# Mutating a minibinder against guanylate kinase

The starting design was an 85-residue helical minibinder set against guanylate kinase from the flatworm Macrostomum lignano.

Target sequence: ICKLQRLPISFVGIVSSSRRIAAMSASTGIRPIVFSGPSGSGKSTLIQRLMERHPGCFRFCVSHTTRQPRAGEKHGQHYWYVTEAEMLADIDAGKFIESTHFAGNRYGTSYKAVTDVINSGQIPVLDVDVQGVKSFKAAKLQPPPTYVYIKAPSMTDLEQRLRARCTDDDEKIRLRLAEAEAGNAYADQAGAYDVVIVNDNLDAAFAELDKFLADDVARALAAKASAS

Starting binder: MSIIDKLMEIMEKIFSDPPPEERRKLEKEFLKAAKELIKELEKAGKEEYAEMLKELVKIMFDEDPRERKHGQFMVIQLLMELKSQ

A model of the two together, with the target as the first chain:
Amino acid sequence: ICKLQRLPISFVGIVSSSRRIAAMSASTGIRPIVFSGPSGSGKSTLIQRLMERHPGCFRFCVSHTTRQPRAGEKHGQHYWYVTEAEMLADIDAGKFIESTHFAGNRYGTSYKAVTDVINSGQIPVLDVDVQGVKSFKAAKLQPPPTYVYIKAPSMTDLEQRLRARCTDDDEKIRLRLAEAEAGNAYADQAGAYDVVIVNDNLDAAFAELDKFLADDVARALAAKASAS
Amino acid sequence: MSIIDKLMEIMEKIFSDPPPEERRKLEKEFLKAAKELIKELEKAGKEEYAEMLKELVKIMFDEDPRERKHGQFMVIQLLMELKSQ
């Protein structure tokens, strides 16, 4: 039985699938980079330095949201703006790798958002929590994403960083520390992440990250050269 | 130092999660430099980039932390795209 006979004709040309992602990724070897790590770990700084070191090499996926667009926001640039009904239907249809519900709105990463970045010759960058990491693994993308966890050197150091931000709310700090403990525990499991980077010294942590991703960057640069 | 380099330097300081008073000062400095870049983009005929930067700056100071992080990374991406031109 032909695989195409099992899909509605109306969806074959419009909707990206795992099979199409795998085929396009295999030709370039580009794979998504999935970052995780607790608030206060310095993850955002490391991601910024990585993008600054390799201009044009990395791209964030355009997420879907049920939030209404604000004045000046453009569909397909800031977000893919959809209704809650549309998003729930697309979730049921298996179009999302991960989705979340936050502050009354839904957000999600579709397979198409990932393939669009790969097809542009760029490395998709994702910043997700532990549940998002588990969702990405369950999607069984081919080639598999590279999973990077960023952590503070100790829970004591993380608490000091969080308190220095003057958040003024001891309960919020407690919740963030509990989330960090759970995330660190998951990161300790064999196979959870491809690399765990301890951000004690920012320059050293960045050098480790940049070295680890060197082959991914080289593949993206080669893909750009072939496309031109 | 270019305006883009200045904006990236300020953004890295914002990502270090400074105390609220220092953060507000950095955000004010970012807005001032961003307005200069927007004017340069408009003069260069790059109106689409100028409009995108105007709107992203609103998102990166959002009260919602998910929106704030999203806007911050989109600004970095835009600045790096401009630098690579």
């Amino acid at each position: 039985i032909c695989k195409l006979q099992r899909l509605p004709i109306s969806f074959v040309g419009i909707v990206s699938s795992s099979r199409r992602i795998a085929a396009m990724s295999a030709s370039t070897g580009i794979r998504p980079i999935v970052f995780s790590g607790p608030s206060g770990s310095g993850k955002s700084t490391l991601i910024q330095r990585l993008m600054e070191r390799h201009p044009g090499c990395f791209r964030f996926c355009v997420s879907h949201t049920t939030r209404q667009p604000r004045a000046g926001e453009k569909h397909g640039q800031h977000y893919w703006y959809v209704t809650e009904a549309e998003m729930l239907a697309d979730i049921d249809a298996g179009k999302f790798i991960e989705s979340t519900h936050f502050a009354g709105n839904r957000y999600g990463t579709s397979y198409k958002a990932v393939t669009d970045v790969i097809n542009s010759g760029q490395i998709p960058v994702l910043d997700v929590d532990v549940q998002g990491v588990k969702s990405f693994k369950a999607a069984k993308l081919q080639p598999p994403p590279t999973y990077v966890y960023i952590k503070a050197p100790s829970m004591t150091d993380l608490e000091q960083r969080l308190r220095a931000r003057c958040t003024d709310d001891d309960e919020k700090i407690r919740l963030r520390l509990a989330e960090a403990e759970a995330g660190n525990a998951y990161a300790d499991q064999a196979g959870a992440y491809d690399v765990v980077i301890v951000n004690d010294n920012l320059d050293a942590a960045f050098a480790e990250l940049d070295k680890f991703l060197a082959d991914d960057v080289a593949r993206a640069l080669a893909a750009k050269a072939s496309a031109s | 130092m270019s305006i883009i380099d200045k904006l990236m330097e300020i953004m890295e300081k914002i990502f270090s999660d400074p105390p609220p008073e220092e953060r507000r000062k950095l955000e004010k400095e970012f807005l001032k430099a961003a307005k200069e870049l927007i004017k340069e983009l408009e003069k260069a005929g790059k109106e689409e980039y100028a409009e995108m930067l105007k709107e992203l700056v609103k998102i990166m100071f959002d009260e919602d932390p998910r929106e704030r992080k999203h806007g911050q990374f989109m600004v970095i991406q835009l600045l790096m795209e401009l630098k690579s031109q």

The binder's fourth helix made the broadest contact. Its F73 lay against the target's S44, I47 and F60, while its E67 and K69 formed salt bridges with the target's R67 and D127. Helix 1 ran alongside target residues S44 to E52, and helix 3 met the target loop around G72 to Q77.

All structures and binding effects here were computed, and none has been tested by experiment. Each design was compared with its parent, the best design up to that point.

## Design 1: P65G+E67G

Edited by P65G+E67G, the binder was predicted to bind less strongly. In helix 4, E67 had paired with the target's R67 and hydrogen-bonded to its Y79 and Y107. Glycine kept only a backbone bond to that Y79, while position 65 offered little contact either way. Losing the acid was a plausible cause, though glycines can also loosen a helix.

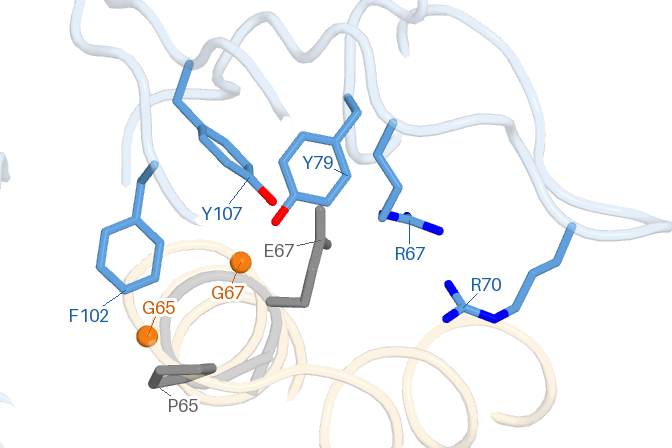
P65G+E67G near target R67, Y79, F102 and Y107, with old side chains gray, new ones orange and target residues blue. Dashes in these pictures mark polar contacts in a single prediction; only those that persist from model to model count as bonds in the text.

## Design 2: P20E+D62E+R66Q+E67R

According to the model, P20E+D62E+R66Q+E67R likely diminished binding by a large margin. The binder's new R67 faced the target's R67, replacing a salt bridge with like charges, and E62 lost the bridge to target R70. Binder Q66 kept its predecessor's partners, and E20 gained a backbone bond to target R165. The mismatch with the target's arginines probably outweighed that gain.

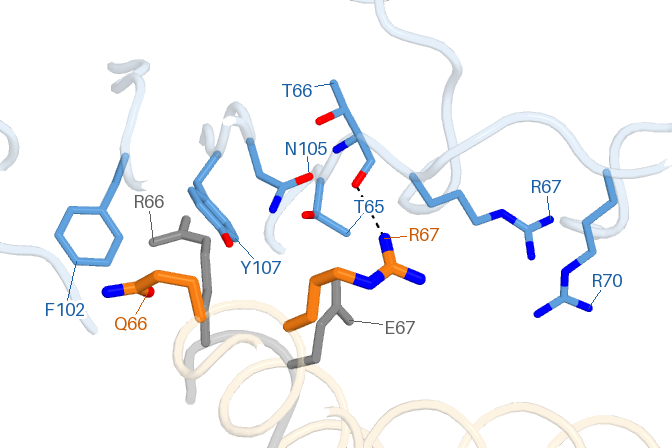
E67R and R66Q beside target R67, R70, F102 and Y107.

## Design 3: E48K+E55H

With E48K+E55H applied, predicted binding stayed about flat. Both sites lay in helix 3. Position 48 made no lasting contact with either charge, and H55 rested against target G72 just as the glutamate had.

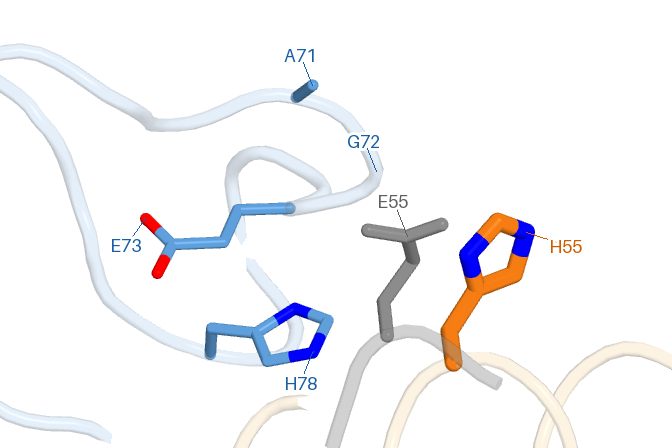
E55H beside target G72, E73 and H78.

## Design 4: M11F+L56Y

Carrying M11F+L56Y, the binder was expected to bind far less strongly. In helix 3, Y56 leaned on target H78, which leucine had only grazed, but in helix 1 both F11 and M8 loosened their contact with target Q48. These modest shifts did not explain so large a drop. The bulky rings may have strained the binder's own packing.

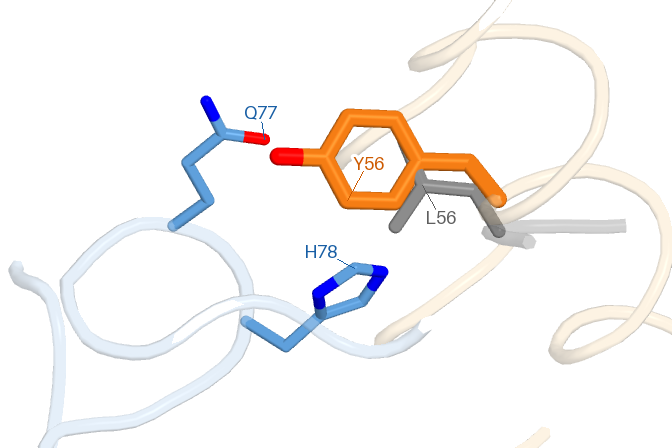
L56Y next to target Q77 and H78.

## Design 5: M8L+E81D

The model indicated that M8L+E81D likely enhanced binding. Near the end of helix 4, E81 had lacked a steady partner, whereas the shorter D81 formed a salt bridge with target R59. L8 gave up packing against target Q48 but kept its backbone bond there and its contact with target E52. The new charge pair was the more obvious explanation, although neither mutation was tried alone. This design became the parent.

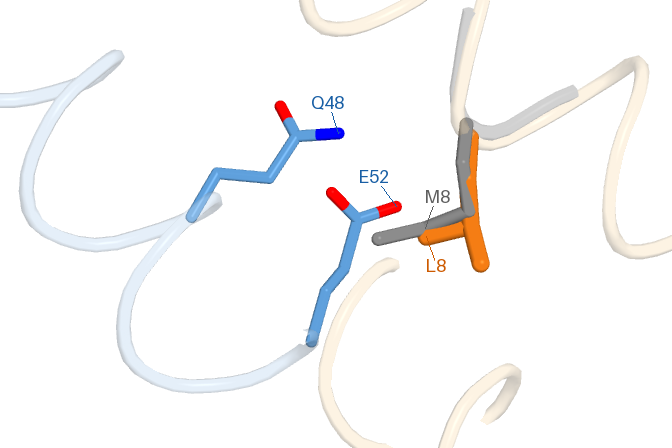
M8L beside target Q48 and E52.

## Design 6: P19S+E55A+R66I+F73Y

When P19S+E55A+R66I+F73Y was applied, computed binding went up. Y73 retained phenylalanine's contacts and added hydrogen bonds to target S44 and D127, as suits a site with both greasy and polar walls. I66 lost a hydrogen bond to target T100 but still lay against the target's F102 and Y107, without bringing a charge to those rings. A55 traded target G72 for E73, and S19 had no stable contact.

The tyrosine hydroxyl was an appealing explanation, but credit belonged to the set. All four mutations were carried forward into the new parent.

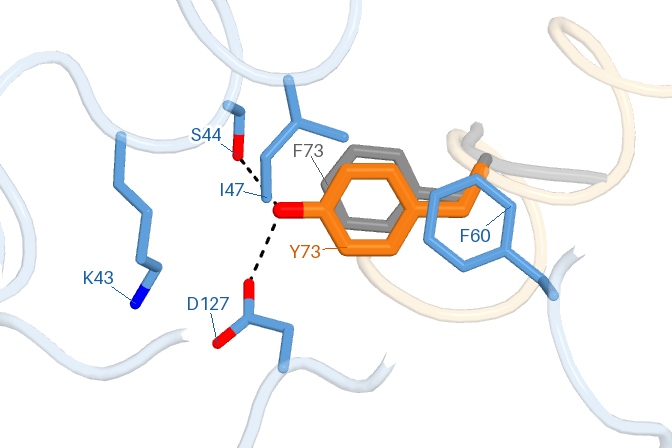
F73Y among target S44, I47, F60 and D127.

## Design 7: L8Y+E67L

The binder with L8Y+E67L was predicted to bind much less strongly. Y8 reproduced leucine's contacts. L67 still touched the target's R67, Y79 and Y107, but could form neither the salt bridge nor the hydrogen bonds. This suggested that filling the space could not substitute for a carboxylate.

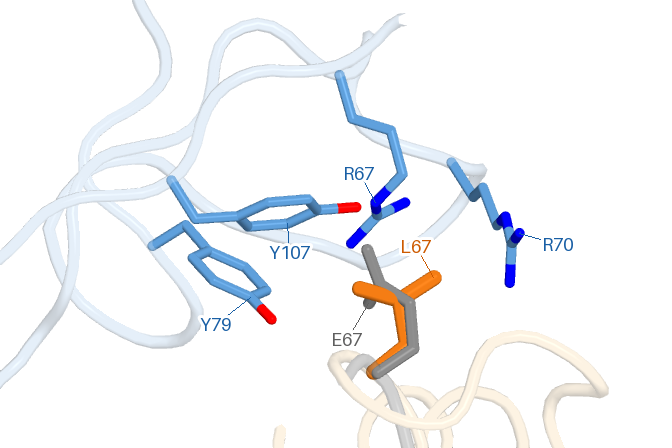
E67L facing target R67, Y79 and Y107.

## Design 8: E48Y+E51D+L56I+E67D

By the model's estimate, E48Y+E51D+L56I+E67D likely had little effect on binding. D67 kept the bonds to target R67 and Y79 and also paired with target R70. It let go of target Y107, which the binder's D64 picked up. The helix 3 mutations thinned contacts around target Q77 and H78. Keeping an acid at 67 may have been what preserved the interface, and the parent stayed.

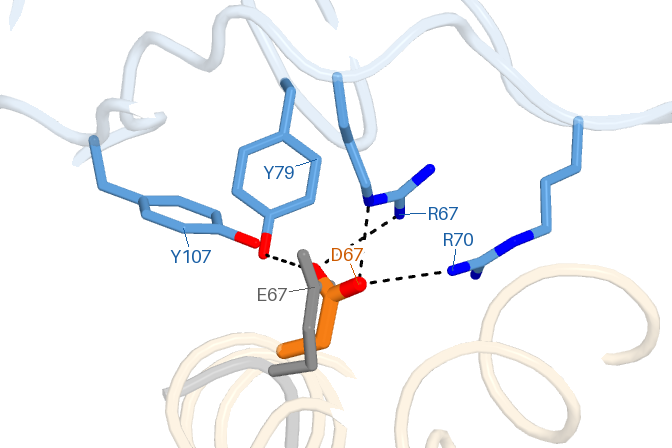
E67D near target R67, R70, Y79 and Y107.

## Design 9: D17W+E51V+H70F+Y73W

With D17W+E51V+H70F+Y73W in place, predicted binding went down. W17 spread across more surface but gave up the salt bridge to target R165. F70 lost histidine's hydrogen bond to the target's H78 backbone, and W73 kept the bond to target D127 but not to S44. V51 settled against target G72. The extra hydrophobic contact apparently did not repay the lost polar bonds.

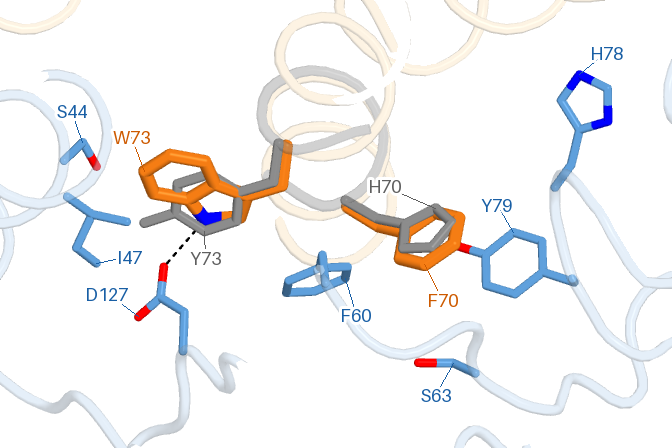
Y73W and H70F near target S44, H78, Y79 and D127.

## Design 10: D64N+I76L

Edited by D64N+I76L, the binder was expected to bind about as strongly as the parent. The loop residue N64 added a hydrogen bond to target Y107, and L76 reached target M51 as well as Q48. Binder L8 slipped off target E52, perhaps offsetting these gains.

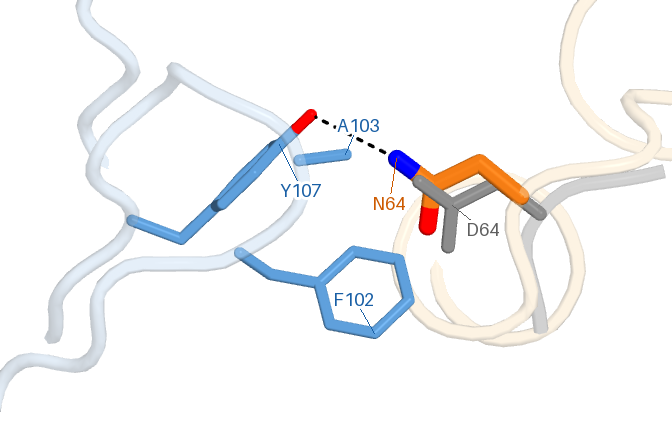
D64N beside target F102 and Y107.

## Design 11: M52I+L56F

In the model, M52I+L56F likely left binding much the same. I52 kept methionine's contact with target Q77 and its backbone bond to target H78, and both new side chains lay against that histidine. Since phenylalanine was tolerated at 56, ring size there seemed unlikely to explain design 4 by itself.

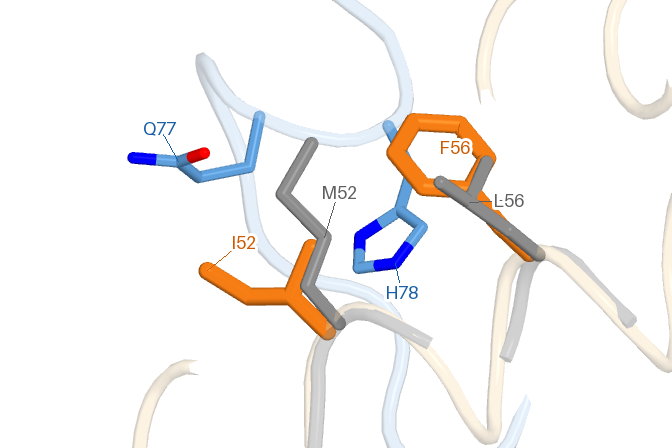
M52I+L56F against target Q77 and H78.

## Design 12: E12Y+F15T+E67Y+H70M

Once E12Y+F15T+E67Y+H70M was applied, computed binding fell. In helix 1, Y12 traded a salt bridge with target R49 for a hydrogen bond to target E52, and the smaller T15 bonded to target T45. Y67 found hydrogen bonds to target E73 and Y81 but lost glutamate's salt bridge and its bonds to target Y79 and Y107. M70 dropped the bond to the target's H78 backbone. The helix 4 losses echoed earlier designs and were plausible culprits.

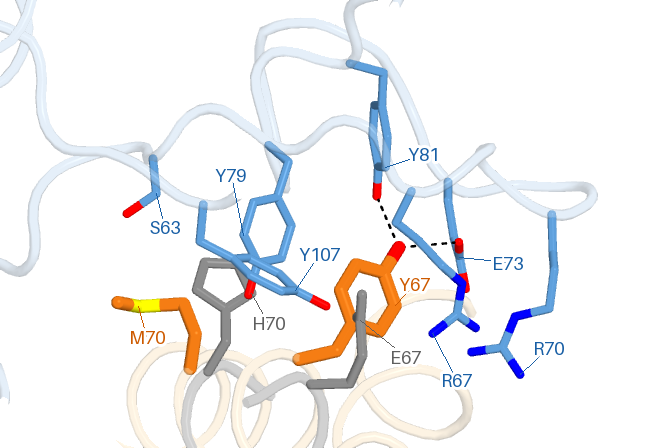
E67Y and H70M near target R67, E73, H78's neighbor Y79, Y81 and Y107.

## Design 13: F15N+I59M

With F15N+I59M, the binder was predicted to hold the target about as strongly. N15 only brushed the target's S44, T45 and Q48, which phenylalanine had covered, while M59 shifted from target E73 toward Y79. The ring at 15 appeared dispensable, unless the methionine compensated.

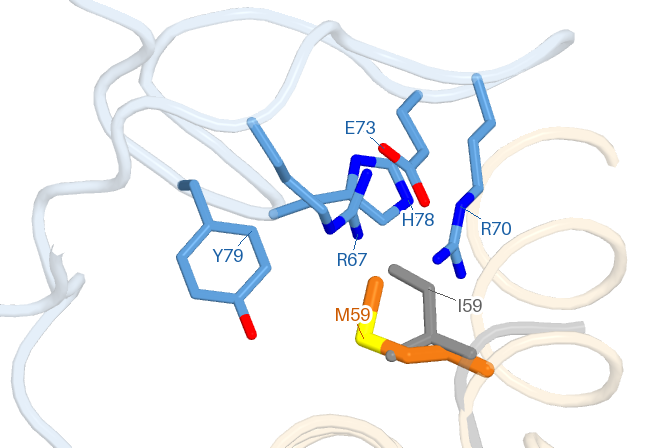
I59M near target E73, H78 and Y79.

## Design 14: E12M+D17E

The model suggested that E12M+D17E likely made little difference to binding. M12 lost the salt bridge to target R49 but also removed a negative charge near target E52, so the effects may have canceled. E17 preserved the pairing with target R165 and added a bond to the target's G40 backbone.

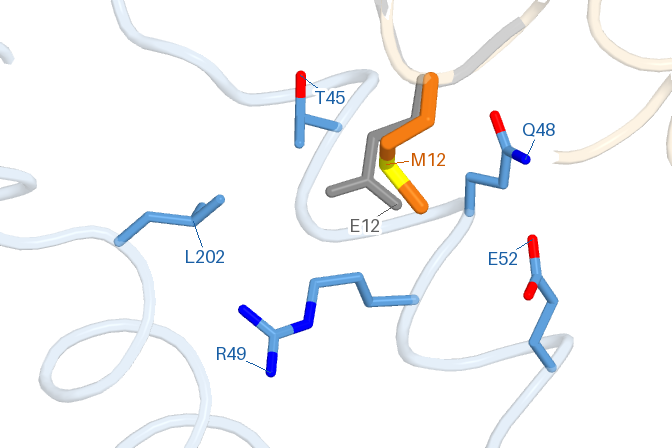
E12M alongside target T45, Q48, R49 and E52.

## Design 15: S16A+M52F

After S16A+M52F, predicted binding stayed roughly level. Position 16 skimmed target T45 before and after. F52 lay against target Q77 and H78 and kept its backbone hydrogen bond, which needs no particular side chain.

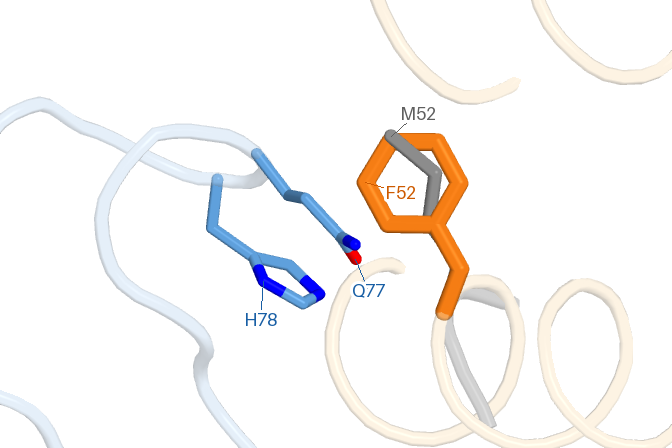
M52F beside target Q77 and H78.

## What this target wants

The best design overall was design 6, which carried M8L+P19S+E55A+R66I+F73Y+E81D. It was predicted to bind more strongly than the start, with a confidently modeled interface.

Final binder: MSIIDKLLEIMEKIFSDPSPEERRKLEKEFLKAAKELIKELEKAGKEEYAEMLKALVKIMFDEDPIERKHGQYMVIQLLMDLKSQ

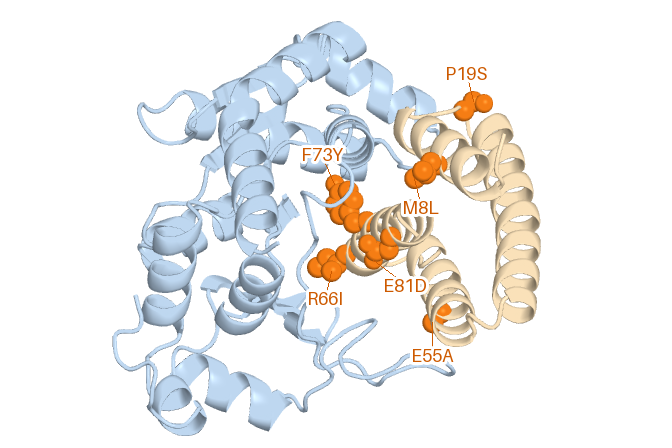
The final complex, with the target pale blue, the binder pale orange and side chains that differ from the start shown as orange spheres.

Because mutations always came in groups, the lessons for individual positions remain inferences. The clearest was that the predictions favor an acid at binder position 67, facing the target's R67 and Y79. Glutamate and aspartate both served, while every design with another residue there fared worse.

Elsewhere on helix 4, they favor tyrosine at 73 to bridge target S44 and D127, histidine at 70 for the target's H78 backbone, and aspartate at 81 for target R59. Isoleucine at 66 suited the target's F102 and Y107, and the unmutated K69 stayed paired with target D127. In the binder's loops, acids at 17 and 62 met target R165 and R70. Positions 12, 15, 48 and 52 looked more forgiving.

The predictions disfavor placing positive charge against the target's R67, combining aromatic rings at binder positions 11 and 56, and trading helix 4's well-placed polar bonds for hydrophobic bulk.